The starting design is a 118-residue nanobody that sits against a set of strands and loops on its target, a secretion system C-terminal sorting domain-containing protein from Flavobacterium aurantiibacter. All structures and binding effects here are computed, not measured, and may be mistaken.

Target: MRFQAENLSTTEVFSNESVLVKKSENLLKVQSELHEITTVEIFDIQGRLIDKKRGLNAREVTFSLSNITQVLLVKVTSNTGATATKKMIW

Starting nanobody: QVKLEESGGGLVQAGGSLRLSCAASGSTSSISDVGWFRQAPGKEREFVADIIWFTGRTYYADSVKGRFTIYRDNYKNTVYLQMNSLKPEDTAVYYCNADDSRYQTEYWGQGTQVTVSS

The two are predicted to dock like this:
């Protein structure tokens, strides 16, 4: 059982287990197994939005980020409106 | 409340340029990003461009990349869309959208018409 960050709710198919976030050099890659992605939002630990792509219709989304080690919260929204949030060390 | 007012639309010939403005007023301190969407008659509203308030990073739809530039004026709470090399397929009502991460709300302007004739 996994818990989302506060104010995130998903009880449907789009879940943390269906979304993978990984680092490849300076690229942050978001992959969705079940649904097309419409929005990805990247926050720092203070809750500030540092990058975002919206208006998407894709199973994979890539960001180029600076090489500064930090904890990121990555919120992924599907074409159904469901969300999943992944925490990662960048 | 945030209020958005778009301006700068009009009629222009293909290959021409326009600059749209989106002026934000009201409780603007927690706006996280401002973007532009457009809707042509009989079509779904589509994303055009976005600018992140905190970092200034920008993102563009593939159809406008290299032709359109989004930027902001630090003093006026105004976001601009410079549209160059306009094509007839750019004809649409352009809407400004502001997202407010603090209240998890978004705001839309009423739209401004852009018409590109051949």

Numbering runs sequentially along each chain and follows no antibody scheme. The target's Arg54 is surrounded by nanobody side chains: Asp33 and Asp50 form salt bridges to it, Asn97 hydrogen-bonds to it, and the framework's Phe37 and Phe47 lie against it. CDR2 follows the target from Arg48 to Leu56, while CDR3 approaches the target's Glu41 and Lys52. Each candidate is made from, and compared with, the best design so far, called the template.

## Candidate 1: Asp99→Asn

Asp99 in CDR3 forms a salt bridge with the target's Lys52 and also lies near the target's Glu41. Replacing it with Asn is predicted to strengthen binding, and this candidate becomes the template. Asn99 only grazes Lys52 and Arg54 on the target. Since the amide keeps the shape and drops the charge, the likely explanation is that repulsion from Glu41 costs more than the salt bridge returns.

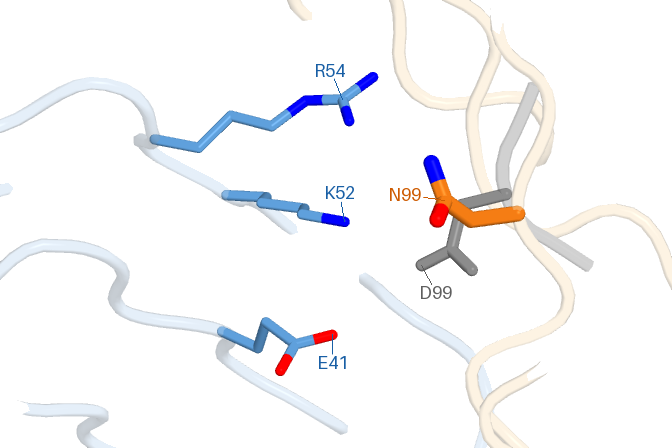
Asp99→Asn is shown with the old side chain in gray, the new one in orange, and the target's Glu41, Lys52 and Arg54 in blue. Throughout, dashed lines are the polar contacts of just the one model drawn; the text goes by what most predictions agree on, which may be fewer bonds.

## Candidate 2: Asn97→Asp

The opposite exchange is made at Asn97, which hydrogen-bonds to the target's Arg54. Predicted binding is essentially unchanged, so the template keeps Asn. Asp97 does form a salt bridge with Arg54, but that arginine already has acidic partners, and another may only just repay the cost of taking a charge out of water.

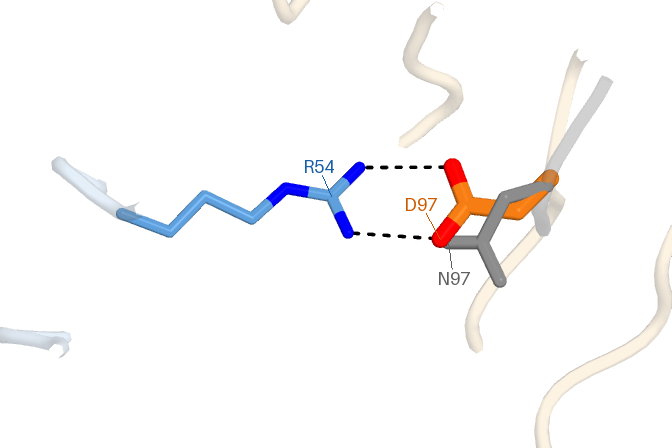
Asn97→Asp is shown beside the target's Arg54.

## Candidate 3: Ile52→Thr

Ile52 in CDR2 rests on the target's Leu49, Ile50, Asp51 and Lys52. Thr in its place is predicted to weaken binding sharply and is not kept. The candidate cannot be placed reliably on the target, so its contacts are unknown. Thr branches at the same carbon as Ile but carries a hydroxyl, which probably suits this packed position poorly.

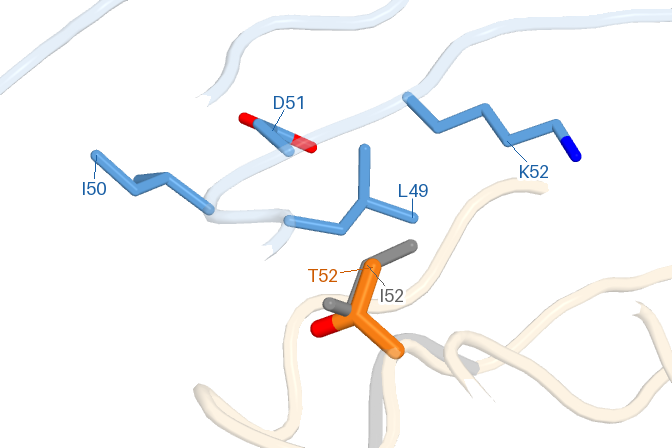
Ile52→Thr is overlaid on the template's pose, with the target's Leu49, Ile50, Asp51 and Lys52.

## Candidate 4: Arg57→Thr and Tyr59→Arg

In CDR2, Arg57 forms a salt bridge with the target's Asp51 and hydrogen-bonds to the backbone of its Ser64. Tyr59 lies against the target's Lys53 and Leu56. Together, the mutations are predicted to weaken binding greatly, and the template stands. Thr57 hardly reaches the target, while Arg59 keeps Lys53, loses Leu56 and brings a positive charge near Arg54. Lost contacts and new repulsion could each contribute, and this pair does not separate them.

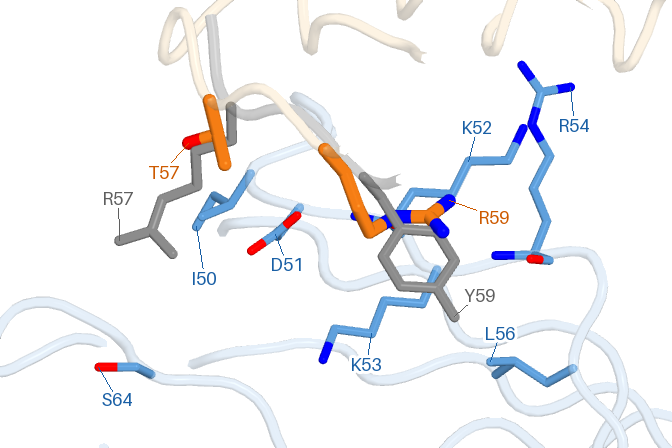
Arg57→Thr and Tyr59→Arg appear with target residues including Asp51, Lys53, Arg54, Leu56 and Ser64.

## Candidate 5: Asp33→Phe

Asp33 in CDR1 touches the target's Leu49 and pairs its charge with Lys52 and Arg54. With Phe here, predicted binding weakens, so Asp stays. The ring lies against the same residues but cannot form salt bridges. Elsewhere, the nanobody's Asp50 and Tyr59 gain polar contacts, while Phe37 and Phe47 come away from Arg54. The new interactions apparently fall short of replacing the carboxylate and the framework packing.

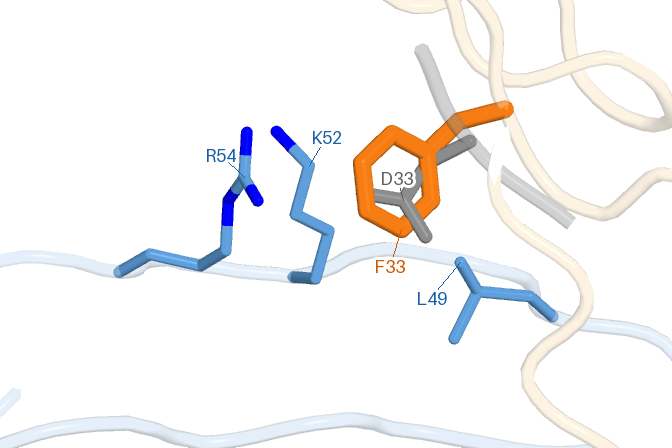
Asp33→Phe is drawn with the target's Leu49, Lys52 and Arg54.

## Candidate 6: Arg102→Lys

Arg102 in CDR3 has no lasting contact with the target. Mutation to Lys leaves predicted binding about where it was and is not adopted. Lys102 finds no steady partner either, consistent with a swap that preserves charge outside the working interface.

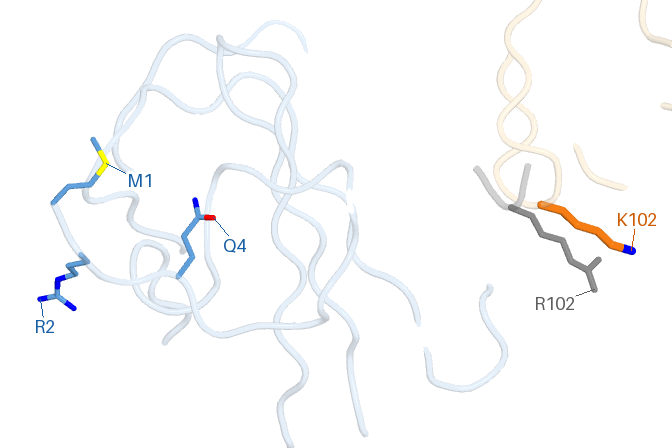
Arg102→Lys is shown with the target's Met1, Arg2 and Gln4.

## Candidate 7: Ile52→Val

This mutation trims one carbon from Ile52, which covers the target from Leu49 to Lys52. It is predicted to strengthen binding, and Val52 joins Asn99 in the template. Val still rests on Leu49, Ile50 and Asp51 but no longer on Lys52, so it may ease some crowding. Val and Thr are nearly the same size, and their opposite outcomes suggest that the position needs to stay nonpolar.

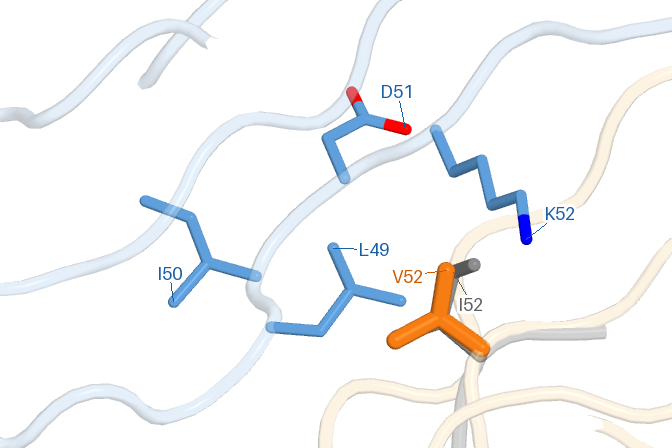
Ile52→Val appears with the target's Leu49, Ile50, Asp51 and Lys52.

## Candidate 8: Thr105→Val

Thr105 lies late in CDR3 and makes no persistent target contact. Val has no appreciable effect on predicted binding, and the template is unchanged. It too stays clear of the target, which probably explains why trading a hydroxyl for a methyl matters so little here.

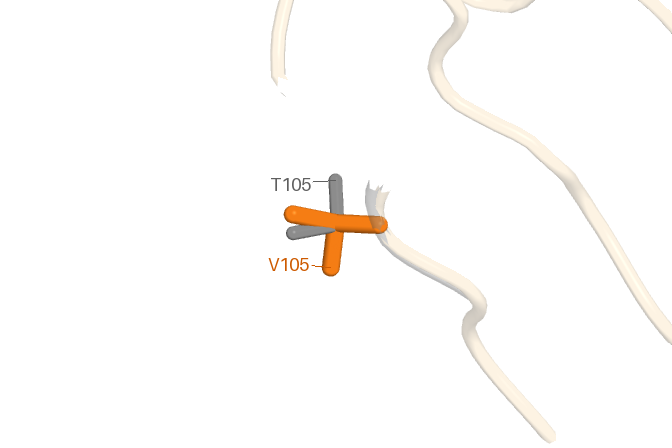
Thr105→Val is shown with no target residue near enough to draw.

## Candidate 9: Gly35→Ile

Gly35 in CDR1 just brushes the target's Arg54. Introducing Ile is predicted to weaken binding severely, so Gly remains. Ile35 makes only glancing contact with the target's Lys52 and Arg54. Around it, the nanobody's Asp33 loses its salt bridge to Arg54, Asp50 its close packing there, and Phe47 its contact with the target's Gly55, although Tyr59 gains a hold on Asp51. Glycine's lack of a side chain probably gives Arg54 room to settle among its partners.

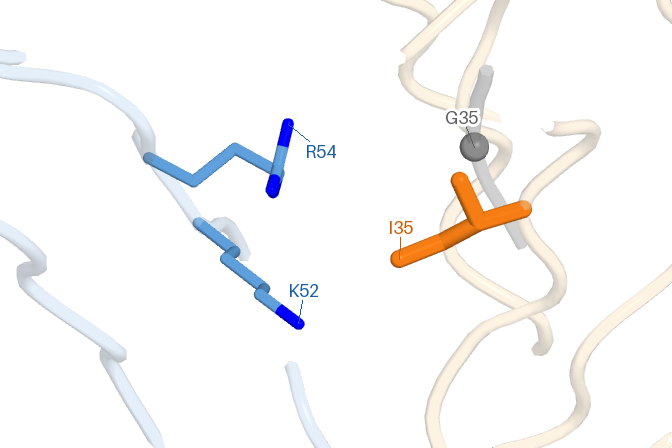
Gly35→Ile is drawn beside the target's Lys52 and Arg54.

## Candidate 10: Asp50→Ser and Asn97→Lys

Both original residues hold the target's Arg54, Asp50 by packing and a salt bridge, Asn97 by a hydrogen bond. The prediction is much weaker binding, and neither mutation is kept. No dependable binding arrangement emerges from which to read contacts. Removing an acid and adding a base beside an arginine could both be unfavorable, but their shares are unknown.

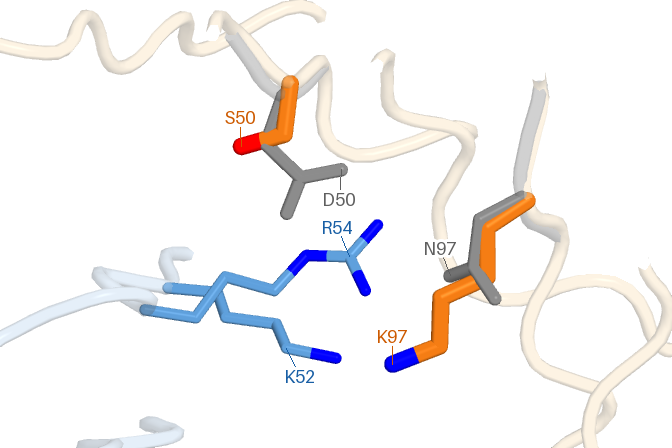
Asp50→Ser and Asn97→Lys are overlaid on the template's pose, with the target's Lys52 and Arg54.

## Candidate 11: Trp53→Ile and Gln104→Glu

Trp53 in CDR2 has no stable target contact, and Gln104 in CDR3 only skims the target's Lys75. The pair is predicted to strengthen binding, and both mutations enter the template. Ile53 still has no partner, Glu104 still only skims Lys75, and the nanobody's Ser101 loses a hydrogen bond to the target's Glu41. These contacts do not explain the gain. Longer-range attraction to Lys75 or a change in CDR2's preferred shape is possible, but neither mutation can be credited alone.

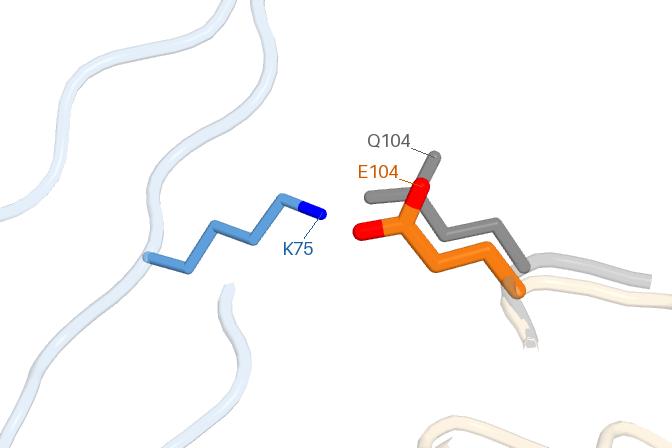
Gln104→Glu is shown with the target's Lys75.

## Candidate 12: Thr105→Val

The mutation from candidate 8 recurs on the updated template, where Thr105 still sits apart from the target. Predicted binding holds level, and Thr is retained. Val105 makes no lasting contact, so the new Glu next door appears not to give this position a role.

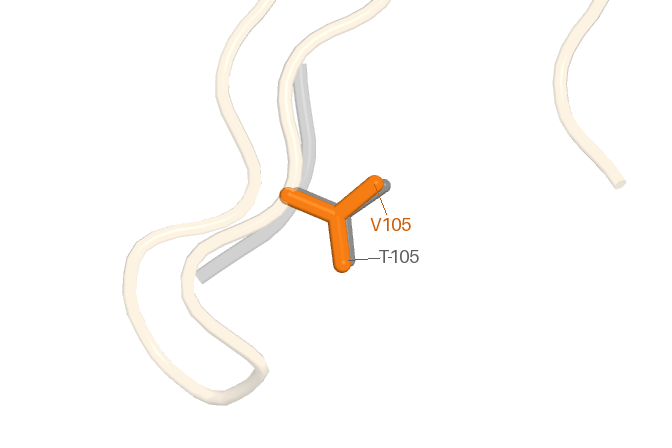
Thr105→Val appears without target residues, as none lies close enough.

## Candidate 13: Asp33→Ile and Ser101→Asn

Asp33 bridges the target's Lys52 and Arg54, while Ser101 in CDR3 leans on the target's Phe43. Changing both is predicted to weaken binding substantially, and the candidate is set aside. Ile33 keeps the packing against Leu49 and Lys52 without the salt bridges, Asn101 still meets Phe43, and the nanobody's Tyr59 slips off the target's Leu56. The lost charge is a plausible cause, given candidate 5, though Asn101 may contribute.

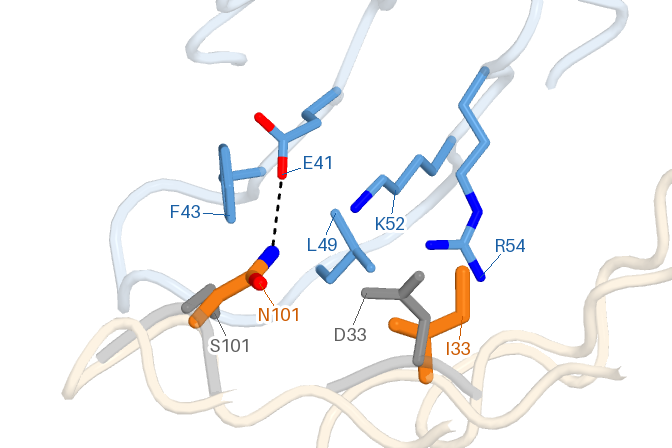
Asp33→Ile and Ser101→Asn are drawn with the target's Glu41, Phe43, Leu49, Lys52 and Arg54.

## Candidate 14: Tyr59→Thr and Asn99→Tyr

Tyr59 spans the target's Lys53 and Leu56, and Asn99 lightly touches its Lys52 and Arg54. Predicted binding is far weaker with these mutations, so both are dropped. Thr59 reaches Lys53 but not Leu56, and Tyr99 only grazes the target's Glu41 and Lys52. The nanobody's Ser101 regains its hydrogen bond to Glu41, while Asp50 loses packing against Arg54. A useful ring seems to be removed and an unproductive one added, though neither effect is isolated.

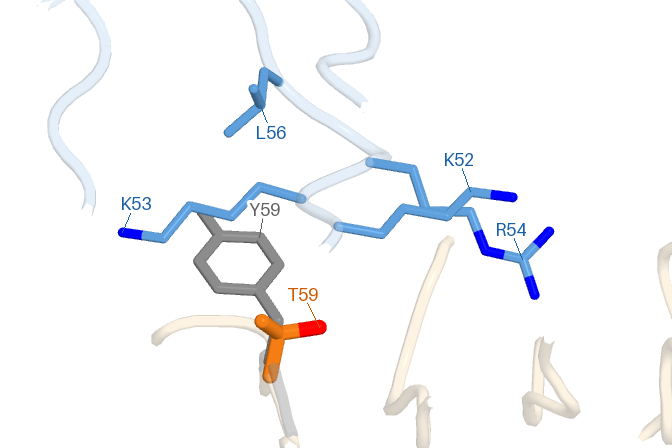
Tyr59→Thr is shown with the target's Lys52, Lys53, Arg54 and Leu56.

## Candidate 15: Tyr59→Arg

Here Tyr59, lying on the target's Lys53 and Leu56, is mutated alone. Arg is predicted to weaken binding greatly, and the template keeps Tyr. Arg59 gains a salt bridge to the target's Asp51 and a hydrogen bond to the Lys52 backbone, but it leaves Leu56 and sets its charge beside Lys53. The nanobody's Phe47 and Asp50 also lose packing. Every replacement tried at 59 gives up Leu56, which suggests that the ring's coverage is worth more than added polar bonds.

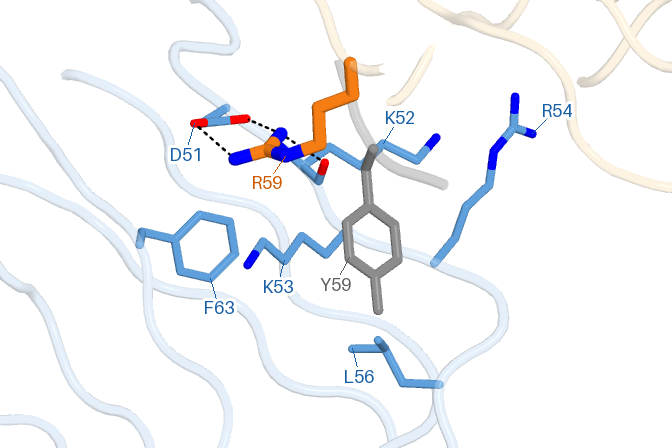
Tyr59→Arg appears with target residues including Asp51, Lys52, Lys53 and Leu56.

## Candidate 16: Asp33→Phe

Asp33, still paired with the target's Lys52 and Arg54, again becomes Phe, now alongside Val52, Ile53 and Glu104. As before, the mutation is predicted to weaken binding and is not carried forward. Phe33 lies against the target's Leu49, Lys52 and Arg54, while the nanobody's Phe54 gains contact with Ile50 and Phe47 loses Gly55. A similar penalty in two backgrounds points to the missing salt bridges.

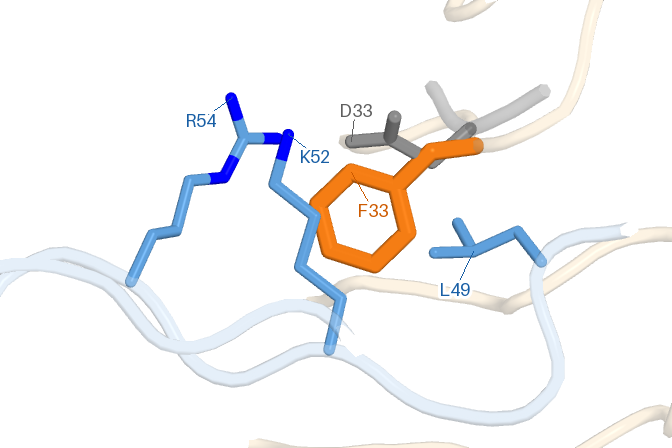
Asp33→Phe is shown among the target's Leu49, Lys52 and Arg54.

## Candidate 17: Asp33→Tyr

Tyr now replaces Asp33, the acidic partner of the target's Lys52 and Arg54. A large loss of binding is predicted, leaving the template as it is. Tyr33 touches the same residues as Phe and adds a hydrogen bond to Lys52, but a neutral hydroxyl seems no substitute for a charge. The contacts do not show why Tyr fares worse than Phe.

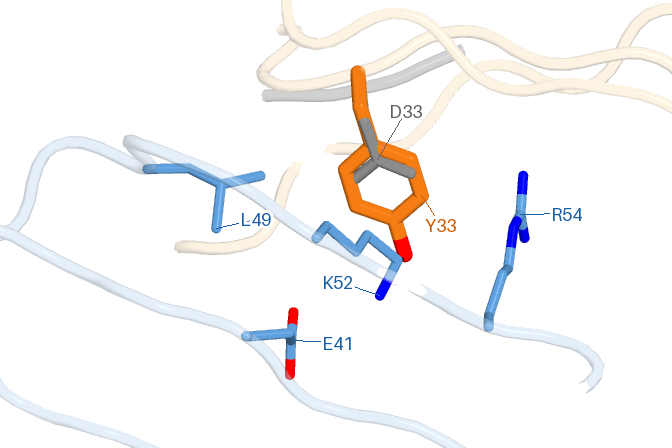
Asp33→Tyr is drawn with the target's Glu41, Leu49, Lys52 and Arg54.

## Candidate 18: Asp33→Glu and Gly35→Tyr

Asp33 pairs with the target's Lys52 and Arg54, and Gly35 sits at the edge of contact with Arg54. Enlarging both is predicted to weaken binding heavily, and neither change is kept. Glu33 retains the salt bridge to Lys52 but not to Arg54, against which Tyr35 now presses. The nanobody shifts, and its Phe37 and Asp50 lose their packing on Arg54. Crowding at 35 would fit candidate 9, but Glu33 is never tested alone, so its part remains open.

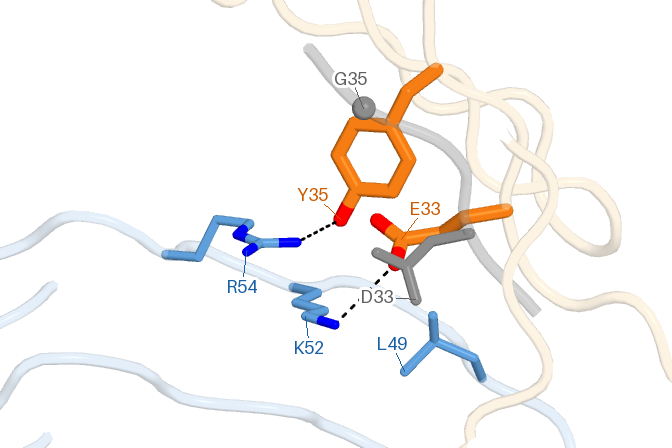
Asp33→Glu and Gly35→Tyr appear with the target's Leu49, Lys52 and Arg54.

## The resulting design

The best design is candidate 11, which carries Ile52→Val, Trp53→Ile, Asp99→Asn and Gln104→Glu. It is predicted to bind far more strongly than the starting nanobody, and its interface is modelled with confidence.

Final nanobody: QVKLEESGGGLVQAGGSLRLSCAASGSTSSISDVGWFRQAPGKEREFVADIVIFTGRTYYADSVKGRFTIYRDNYKNTVYLQMNSLKPEDTAVYYCNANDSRYETEYWGQGTQVTVSS

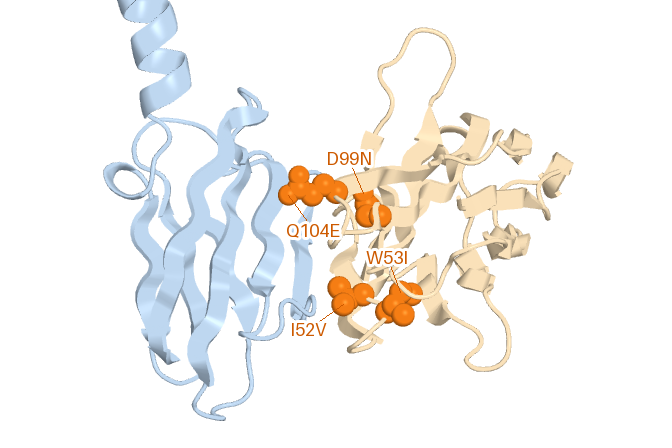
The final complex is shown with the target in pale blue, the nanobody in pale orange, and side chains that differ from the start as orange spheres.

## What this target wants

The predictions favor a binder built around the target's Arg54 and Lys52. On the nanobody, Asp33 pairs with both, Asp50 and Asn97 hold Arg54, Phe37 and Phe47 lie against it, and Gly35 appears to leave it room. Along CDR2, they favor a small nonpolar side chain at 52, with Val the best tried, and Tyr at 59 over the target's Lys53 and Leu56. Thr55 and Arg57 supply hydrogen bonds to the target's backbone, and Arg57 pairs with its Asp51, although neither they nor Asp50 are tested individually. Near the target's Glu41, neutral Asn99 is preferred to Asp. Ile53 and Glu104 are favored as a pair, for reasons that remain unclear.

The predictions argue against removing the acid at 33, adding bulk at 35, making 52 polar or putting a positive charge at 59, while modest changes at 102 and 105 make little difference. A new salt bridge is not enough by itself: the favored designs suit the neighboring charges as well, and preserve the packing around Arg54.